Researcher: The binder covers a surface of strands and loops, mixing hydrophobic and charged side chains, on a serine/threonine protein kinase from Cystobacterineae, possibly a single domain of it.

The target sequence is: MFVGESAWVVLDANQTSTSPVTLYEGNIESILEEDLGLLEAPARLYGRVWTSGPQAIIRYYSAQPMNGGDQVPICAVARLGLGQLRKRPESKPGTAIVDSPHAGVYIVNEFR

The starting antibody Fv is: VH: EVQLQQSGPELVKPGASVKISCKASGYSNRNDKTNWMKQSPEKSLEWIGEINPSTGSTTDNQKFKAKATLTVDKSSSTAYMQLKSLTSEDSAVYYCARDDYAYWGQGTSVTVSS VL: DIVLTQSPASLAVSLGQRATISCRASESLTDEFDVQLQWYQQKPGQPPKVLIYAGDLLASGVPARFSGSGSGTDFSLNIHPVEEDDIAMYFCQQSLSYLRTFGGGTKLEIK

The two are predicted to dock like this:
Amino acid sequence: MFVGESAWVVLDANQTSTSPVTLYEGNIESILEEDLGLLEAPARLYGRVWTSGPQAIIRYYSAQPMNGGDQVPICAVARLGLGQLRKRPESKPGTAIVDSPHAGVYIVNEFR
Amino acid sequence: EVQLQQSGPELVKPGASVKISCKASGYSNRNDKTNWMKQSPEKSLEWIGEINPSTGSTTDNQKFKAKATLTVDKSSSTAYMQLKSLTSEDSAVYYCARDDYAYWGQGTSVTVSS
Amino acid sequence: DIVLTQSPASLAVSLGQRATISCRASESLTDEFDVQLQWYQQKPGQPPKVLIYAGDLLASGVPARFSGSGSGTDFSLNIHPVEEDDIAMYFCQQSLSYLRTFGGGTKLEIK
């Protein structure tokens, strides 16, 4: 997979059609809505959510291919286009209420 | 590809109101917000606010809360910004943009003259 | 409000040389792992066009001669080599705060 590859995802496999969606600090499973390089939709992406700042930050570390093969390592981040997953002000500590159940996932070289 | 088409230029007198439209085409229904910006004649940019096209919910810059009202017509995929009680300080180019600022409308010039 | 201060206000650079534009934020734009600073190019009569997002990521369709760098409060846009098509205004913009703010702009000219 190449840096700059992107695809749409459902942010939380457990909240696929709600708006707003509440994300929780810790592990998350997202579902591809489009192919991401060689990963075919609806492959699952495994990541972690951070909620301490004004936005939800999501990093993805691995993906489960559709064909039931071994999980593959990835390095990707969630974004809403070029922007951010901004939290609603009513978000409680350890949570991020975001307006959209969908976001873009973007392959990056490394996490900073 | 997303395109944003804004309504045409406005020449108005002090105290009037104007309503600027921003129609989106070629985008998904993922509840992307429409943002509004003011660019003063001296080229500075200010963020006015954003509106969720699905719910009509807004987040506003308090500086503009009394001046600008953001609305949306969901059936036509059109966002609106109404500016009221216009003065010469409101003369500017106004832009709409998607939440990520990758897609901007062409701008709407508003000129307030006596 | 997060204030963005650009310098210089105006810059004249010879074709083929490097232009460097600075943006300084009144508070850190780094949230954990993420930098929330964008760079825009604006030509007369046109809307801004995004060049760089997240501090150093190149937007789609933007030539590689544009690059961004920096973290915390200090950021730079580099243009190398400068071409005639680069004559424009350049703005930085932060999206860390719900209240988005822009720098005052830098005018790039060819000398």

Modeller: Every structure and outcome here is computed, judged at the predicted interface rather than measured. Numbering is sequential along each chain. Binder residues are marked heavy or light; the others are the target's.

Researcher: Do heavy Y101L and light E32L help or hurt?

Modeller: They help greatly in the prediction, and this variant becomes the parent. In CDR-L1, light Glu32 hydrogen-bonds to Ser52 and touches Ile57. Leucine gives up that bond but lies against both Trp50 and Ile57, a hydrophobic patch that plausibly suits it better than a charge. Heavy 101, in CDR-H3, has no lasting contact either way, though it could act indirectly.

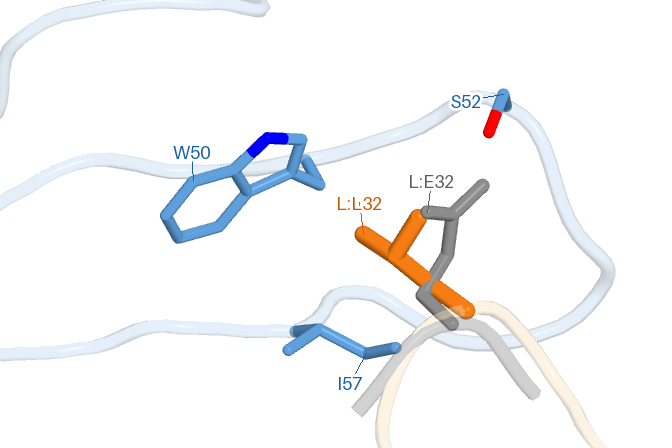
Light E32L beside Trp50, Ser52 and Ile57, with the old side chain gray, the new one orange and target residues blue. Throughout, dashed lines are the polar contacts of just the one model drawn; only those that persist from model to model count as bonds in the text.

Researcher: Where does the variant with light F33S and Y98M stand against the parent?

Modeller: Far behind in predicted binding, with no reliable placement on the target. In the parent, light Phe33 rests against Trp50, Ile57 and Arg59, while light Tyr98 in CDR-L3 only grazes Arg86. Losing the phenylalanine ring is the likelier cause.

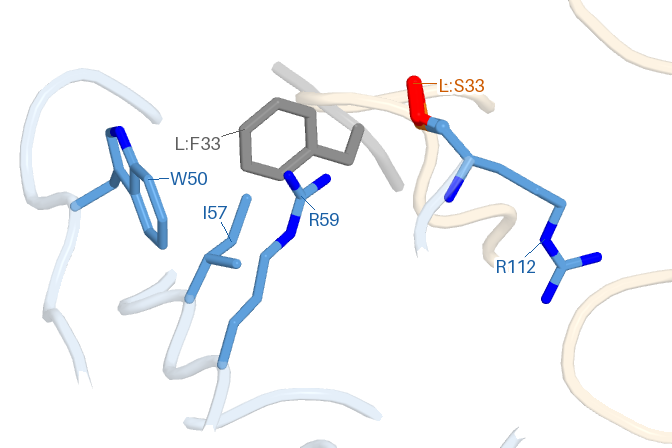
Light F33S with Trp50, Ile57, Arg59 and Arg112.

Researcher: Say whether light F33L with D56E raises binding.

Modeller: It doesn't; predicted binding falls sharply. Light Leu33 leaves Trp50, Ile57 and Arg59 for Arg112, while light Glu56 in CDR-L2 keeps the aspartate's salt bridge to Arg112. That suggests hydrophobicity alone cannot stand in for a broad, flat ring at light 33.

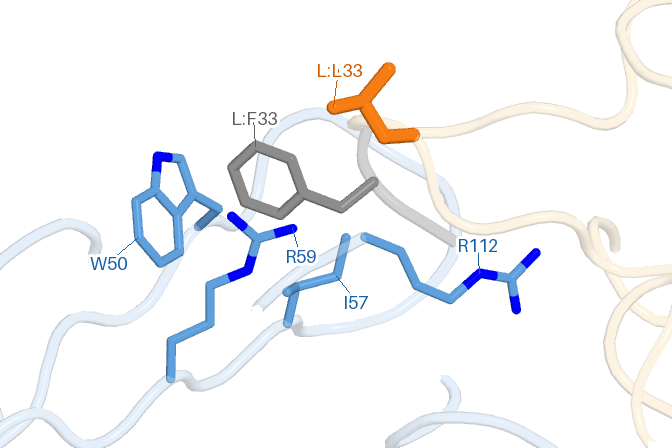
Light F33L with Trp50, Ile57, Arg59 and Arg112.

Researcher: Do light L96S and R100V reduce affinity?

Modeller: Yes, computed affinity drops steeply. In CDR-L3, serine loses most of light Leu96's contact with Pro54. Valine removes the like-charge pairing of light Arg100 with Arg86, and heavy Glu50 gains a salt bridge there, but heavy Arg30 loses its bridge to Glu33. The lost contacts may outweigh the charge relief.

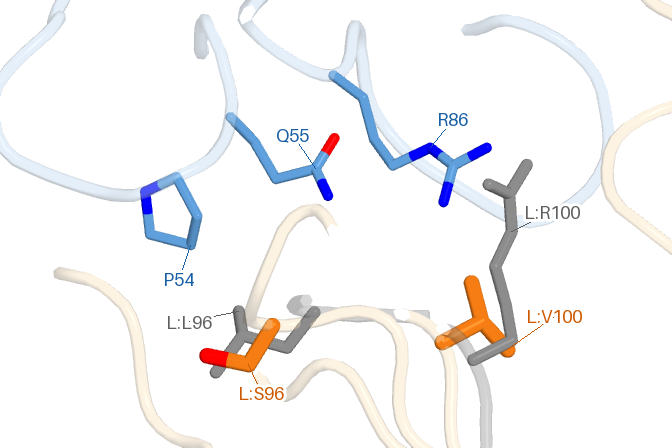
Light L96S and R100V with Pro54, Gln55 and Arg86.

Researcher: Do heavy N29Y and light Y53F help or hurt?

Modeller: They are predicted to hurt. Heavy Tyr29 in CDR-H1 meets Trp8 and Leu80, where asparagine only brushes Trp8. The framework's light Phe53 keeps Leu82 and adds Arg79 and Tyr106. However, the binder shifts and heavy Arg30 loses Trp8 and Glu33, so the new contacts seem to come at a price.

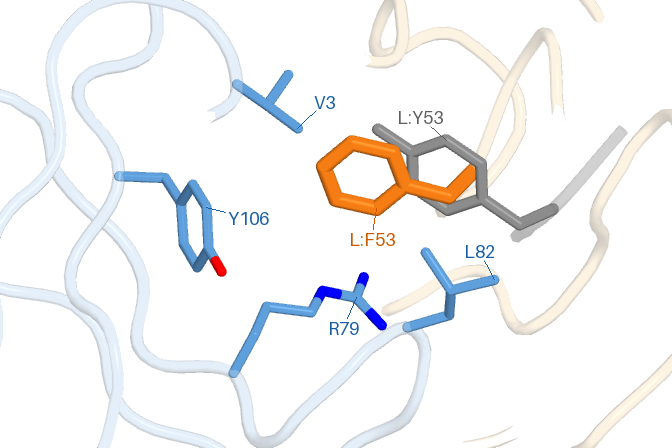
Light Y53F with Arg79, Leu82 and Tyr106.

Researcher: Where does light F33L with Y98D stand?

Modeller: Far behind the parent, as modelled. Light Asp98 forms a salt bridge with Arg86, but light Leu33 retains only Arg59, and heavy Asp100 leaves Leu82. Again, leucine fails to cover Trp50 and Ile57, and the added charge pair apparently cannot compensate.

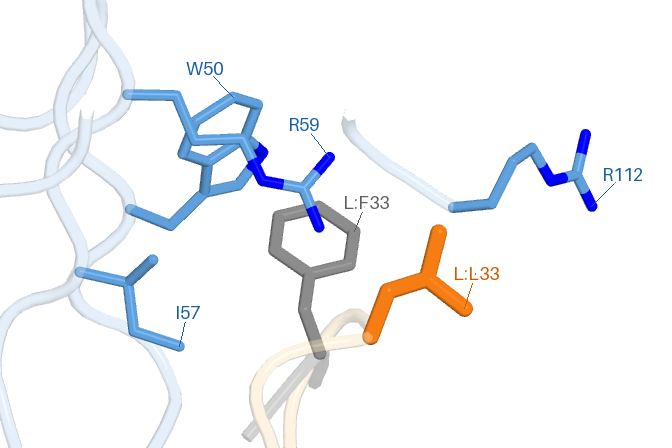
Light F33L with Trp50, Ile57, Arg59 and Arg112.

Researcher: Say whether heavy D100S with light D31E raises binding.

Modeller: It doesn't; expected binding is much weaker. Heavy Ser100 hydrogen-bonds to the backbone of Leu80 instead of Leu82. Light Glu31 stays against Gly53, Pro54 and Ile57 but loses the aspartate's hydrogen bond to the Gln55 backbone. Its extra carbon may spoil that geometry, though either replacement could be responsible.

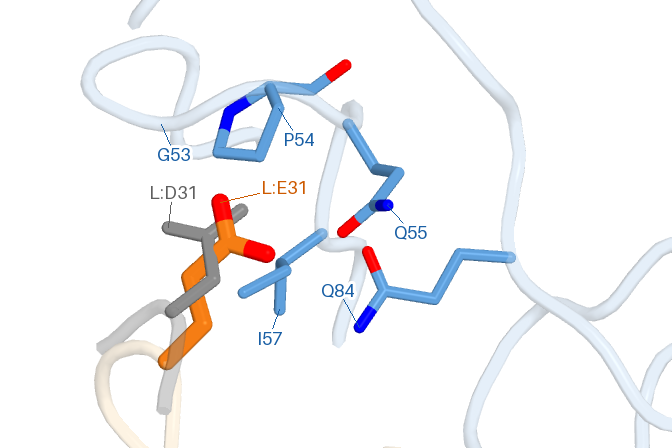
Light D31E with Gly53, Pro54, Gln55 and Ile57.

Researcher: Do light L32Y and S97G reduce affinity?

Modeller: Yes, predicted affinity decreases. Light Tyr32 keeps Trp50 and Ile57 and restores a hydrogen bond to Ser52. Light Gly97 bonds to Arg86 through its backbone, where serine makes only faint contact. These gains don't explain the decline; glycine might loosen CDR-L3.

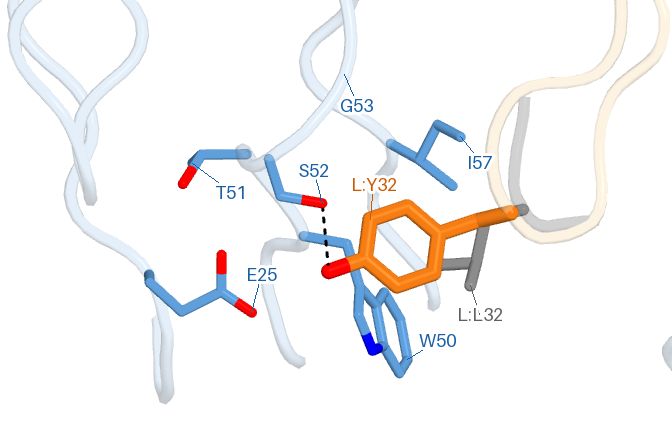
Light L32Y with Trp50, Ser52 and Ile57.

Researcher: Do heavy S28F and light Q36P help or hurt?

Modeller: They hurt, by the prediction. Heavy Ser28 skims Trp8, and phenylalanine finds no stable partner. Proline gives up light Gln36's contact with Gln84 and only grazes Gln55; it also lacks a polar group for these glutamines and may distort CDR-L1. Heavy Arg30 loses Trp8 and Glu33 too.

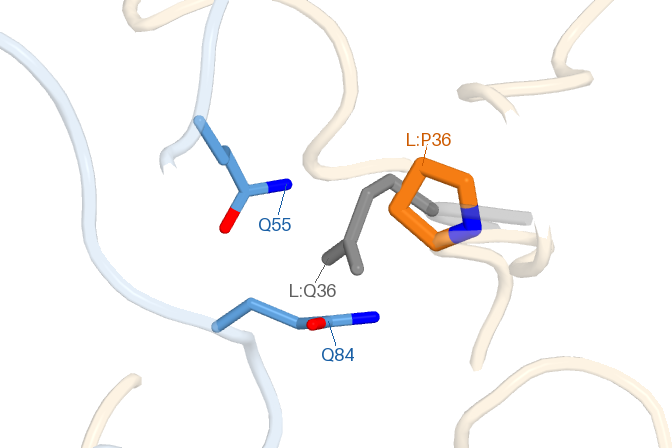
Light Q36P with Gln55 and Gln84.

Researcher: Where does light D31E with L96P stand?

Modeller: Far behind the parent in computed binding. Light Glu31 bonds to the backbone of Gly53 instead of Gln55, and light Pro96 has only marginal contact with Pro54, Gln55 and Arg86. Both changes plausibly weaken the hold around Pro54.

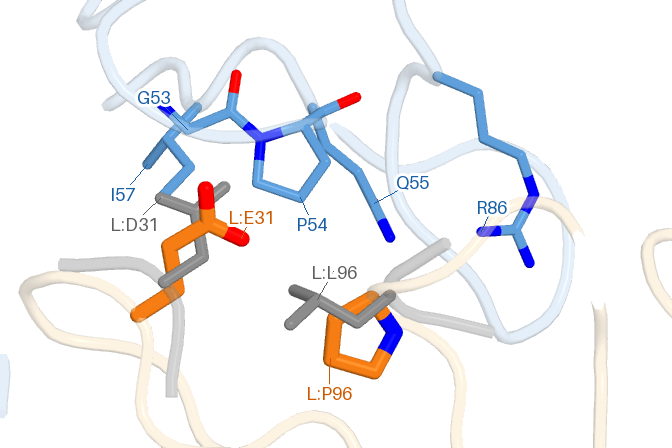
Light D31E and L96P with Gly53, Pro54, Gln55, Ile57 and Arg86.

Researcher: Say whether heavy A102W with light Q36H raises binding.

Modeller: It doesn't; modelled binding is far lower. Heavy Trp102 in CDR-H3 touches Leu82, as alanine already does. Light His36 adds contact with Gln55 and a hydrogen bond to Gln84, while light Asp31 leaves Ile57. The contacts don't account for so large a drop, though tryptophan may crowd the site.

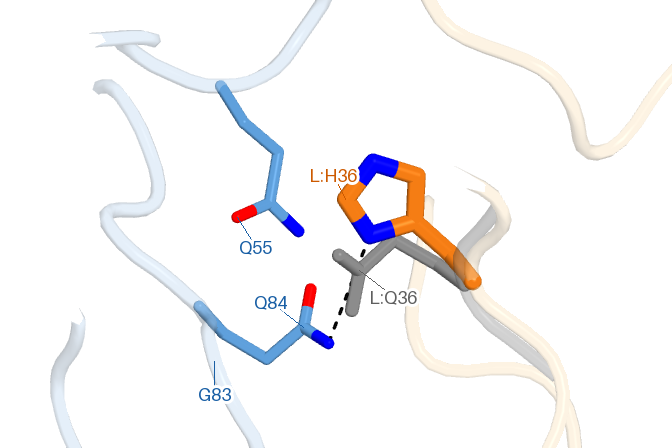
Light Q36H with Gln55, Gly83 and Gln84.

Researcher: Do light D31A and Y98K reduce affinity?

Modeller: Yes, the prediction is far worse, without a trustworthy bound arrangement. Alanine cannot make light Asp31's side-chain hydrogen bond to Gln55, and lysine puts a positive charge where light Tyr98 skims Arg86. Either could be damaging.

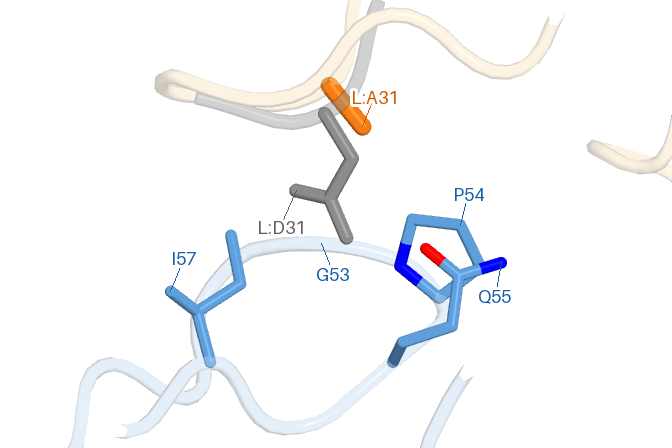
Light D31A with Gly53, Pro54, Gln55 and Ile57.

Researcher: Do heavy R30H and light L96Y help or hurt?

Modeller: Neither; predicted binding is about level, and the parent stays. Heavy His30 still lies against Trp8 and His102 but loses arginine's salt bridge to Glu33 and hydrogen bond to His102. Light Tyr96 keeps Pro54 and adds a backbone hydrogen bond to Arg86. A loss and a gain may cancel.

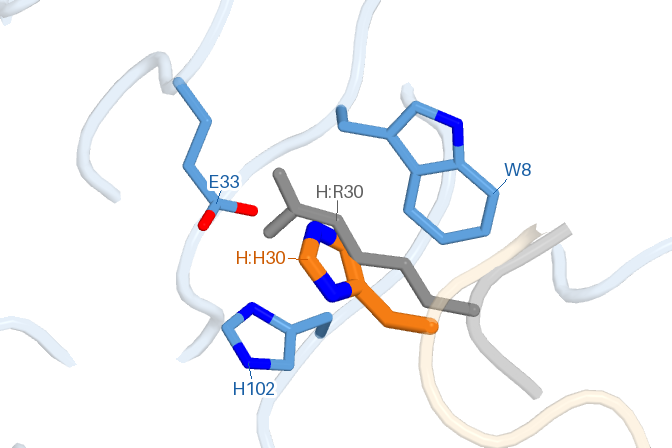
Heavy R30H with Trp8, Glu33 and His102.

Researcher: Where does light Y53S with S97E stand?

Modeller: Far behind the parent, as predicted. Serine loses most of light Tyr53's contact with Leu82, probably leaving that hydrophobic side chain less covered. Light Glu97, like the serine before it, hardly reaches Arg86, so its charge gains no salt bridge.

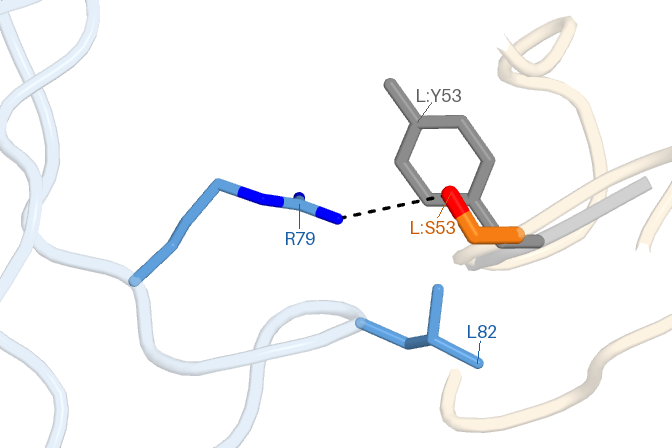
Light Y53S with Arg79 and Leu82.

Researcher: Say whether heavy N31L with light S95Q raises binding.

Modeller: It doesn't; computed binding declines. Heavy Leu31 sits more firmly against Ser100 than asparagine does. Light Gln95 trades serine's backbone bond to Gln55 for hydrogen bonds with Leu82, Gln84 and Arg86. The binder shifts, taking heavy Arg30 off Trp8 and light Asp31 off Ile57, so the larger side chains may disturb the overall fit.

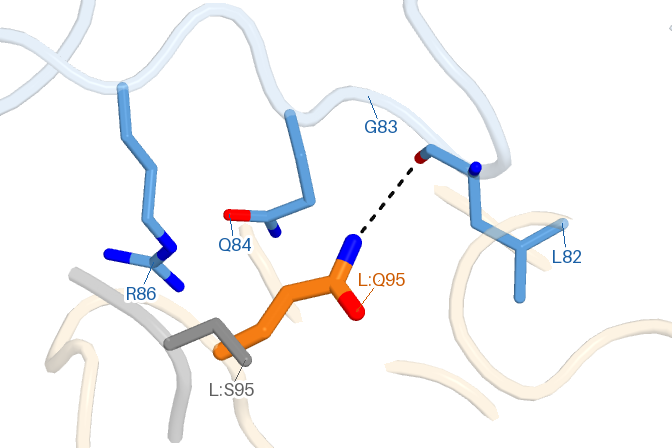
Light S95Q with Leu82, Gln84 and Arg86.

Researcher: Do light D31N and L96Y reduce affinity?

Modeller: No, predicted affinity increases, and this variant becomes the parent. Light Asn31 gives up close contact with Gly53, Pro54 and Ile57, but keeps the Gln55 backbone bond and adds a hydrogen bond to Gln84. Its amide has aspartate's length and can donate to a backbone carbonyl. Light Tyr96 again holds Pro54 and bonds to Arg86 through its backbone, now with heavy Arg30 retained. Neither replacement appears alone, so the credit belongs to the pair.

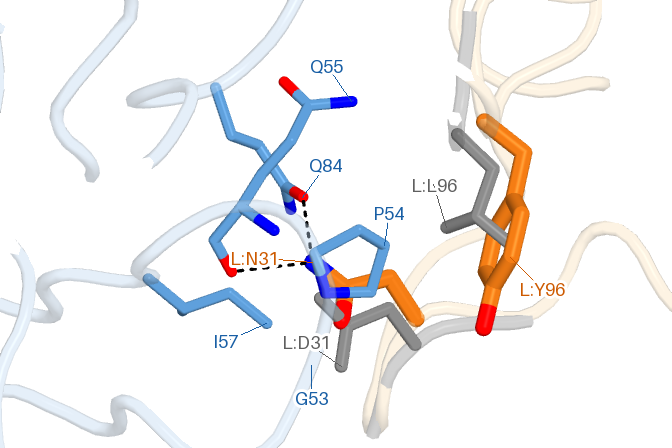
Light D31N and L96Y with Gly53, Pro54, Gln55, Ile57 and Gln84.

Researcher: Which design is best overall?

Modeller: That last variant, carrying heavy Y101L and light D31N, E32L and L96Y. It is predicted to bind far better than the start, with a confidently modelled interface.

Its sequence is: VH: EVQLQQSGPELVKPGASVKISCKASGYSNRNDKTNWMKQSPEKSLEWIGEINPSTGSTTDNQKFKAKATLTVDKSSSTAYMQLKSLTSEDSAVYYCARDDLAYWGQGTSVTVSS VL: DIVLTQSPASLAVSLGQRATISCRASESLTNLFDVQLQWYQQKPGQPPKVLIYAGDLLASGVPARFSGSGSGTDFSLNIHPVEEDDIAMYFCQQSYSYLRTFGGGTKLEIK

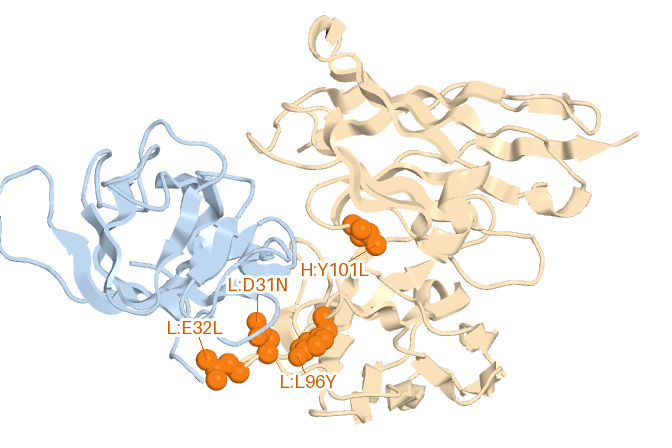
The whole final complex, with the target pale blue, the binder pale orange and side chains differing from the start as orange spheres.

Researcher: What does this target want from a binder?

Modeller: The predictions favor leucine at light 32 and phenylalanine at light 33 over Trp50 and Ile57. Beside them, they favor a short hydrogen-bonding side chain at light 31, best seen as asparagine, and light Gln36 for Gln55 and Gln84. Tyrosine at light 96 covers Pro54, while the backbone of light 95 to 97 holds Arg86.

Leu82 is covered by light Tyr53, Val50 and Gln38 and the small heavy Ala102. Complementary charges complete the interface: heavy Arg30 with Glu33, heavy Lys33 with the target's Asp99, and light Asp34 and Asp56 with Arg112.

With the caution that every replacement comes paired, the predictions argue against removing the ring at light 33 or 53, glutamate or alanine at light 31, serine or proline at light 96, and extra contacts that displace the binder from those it already has.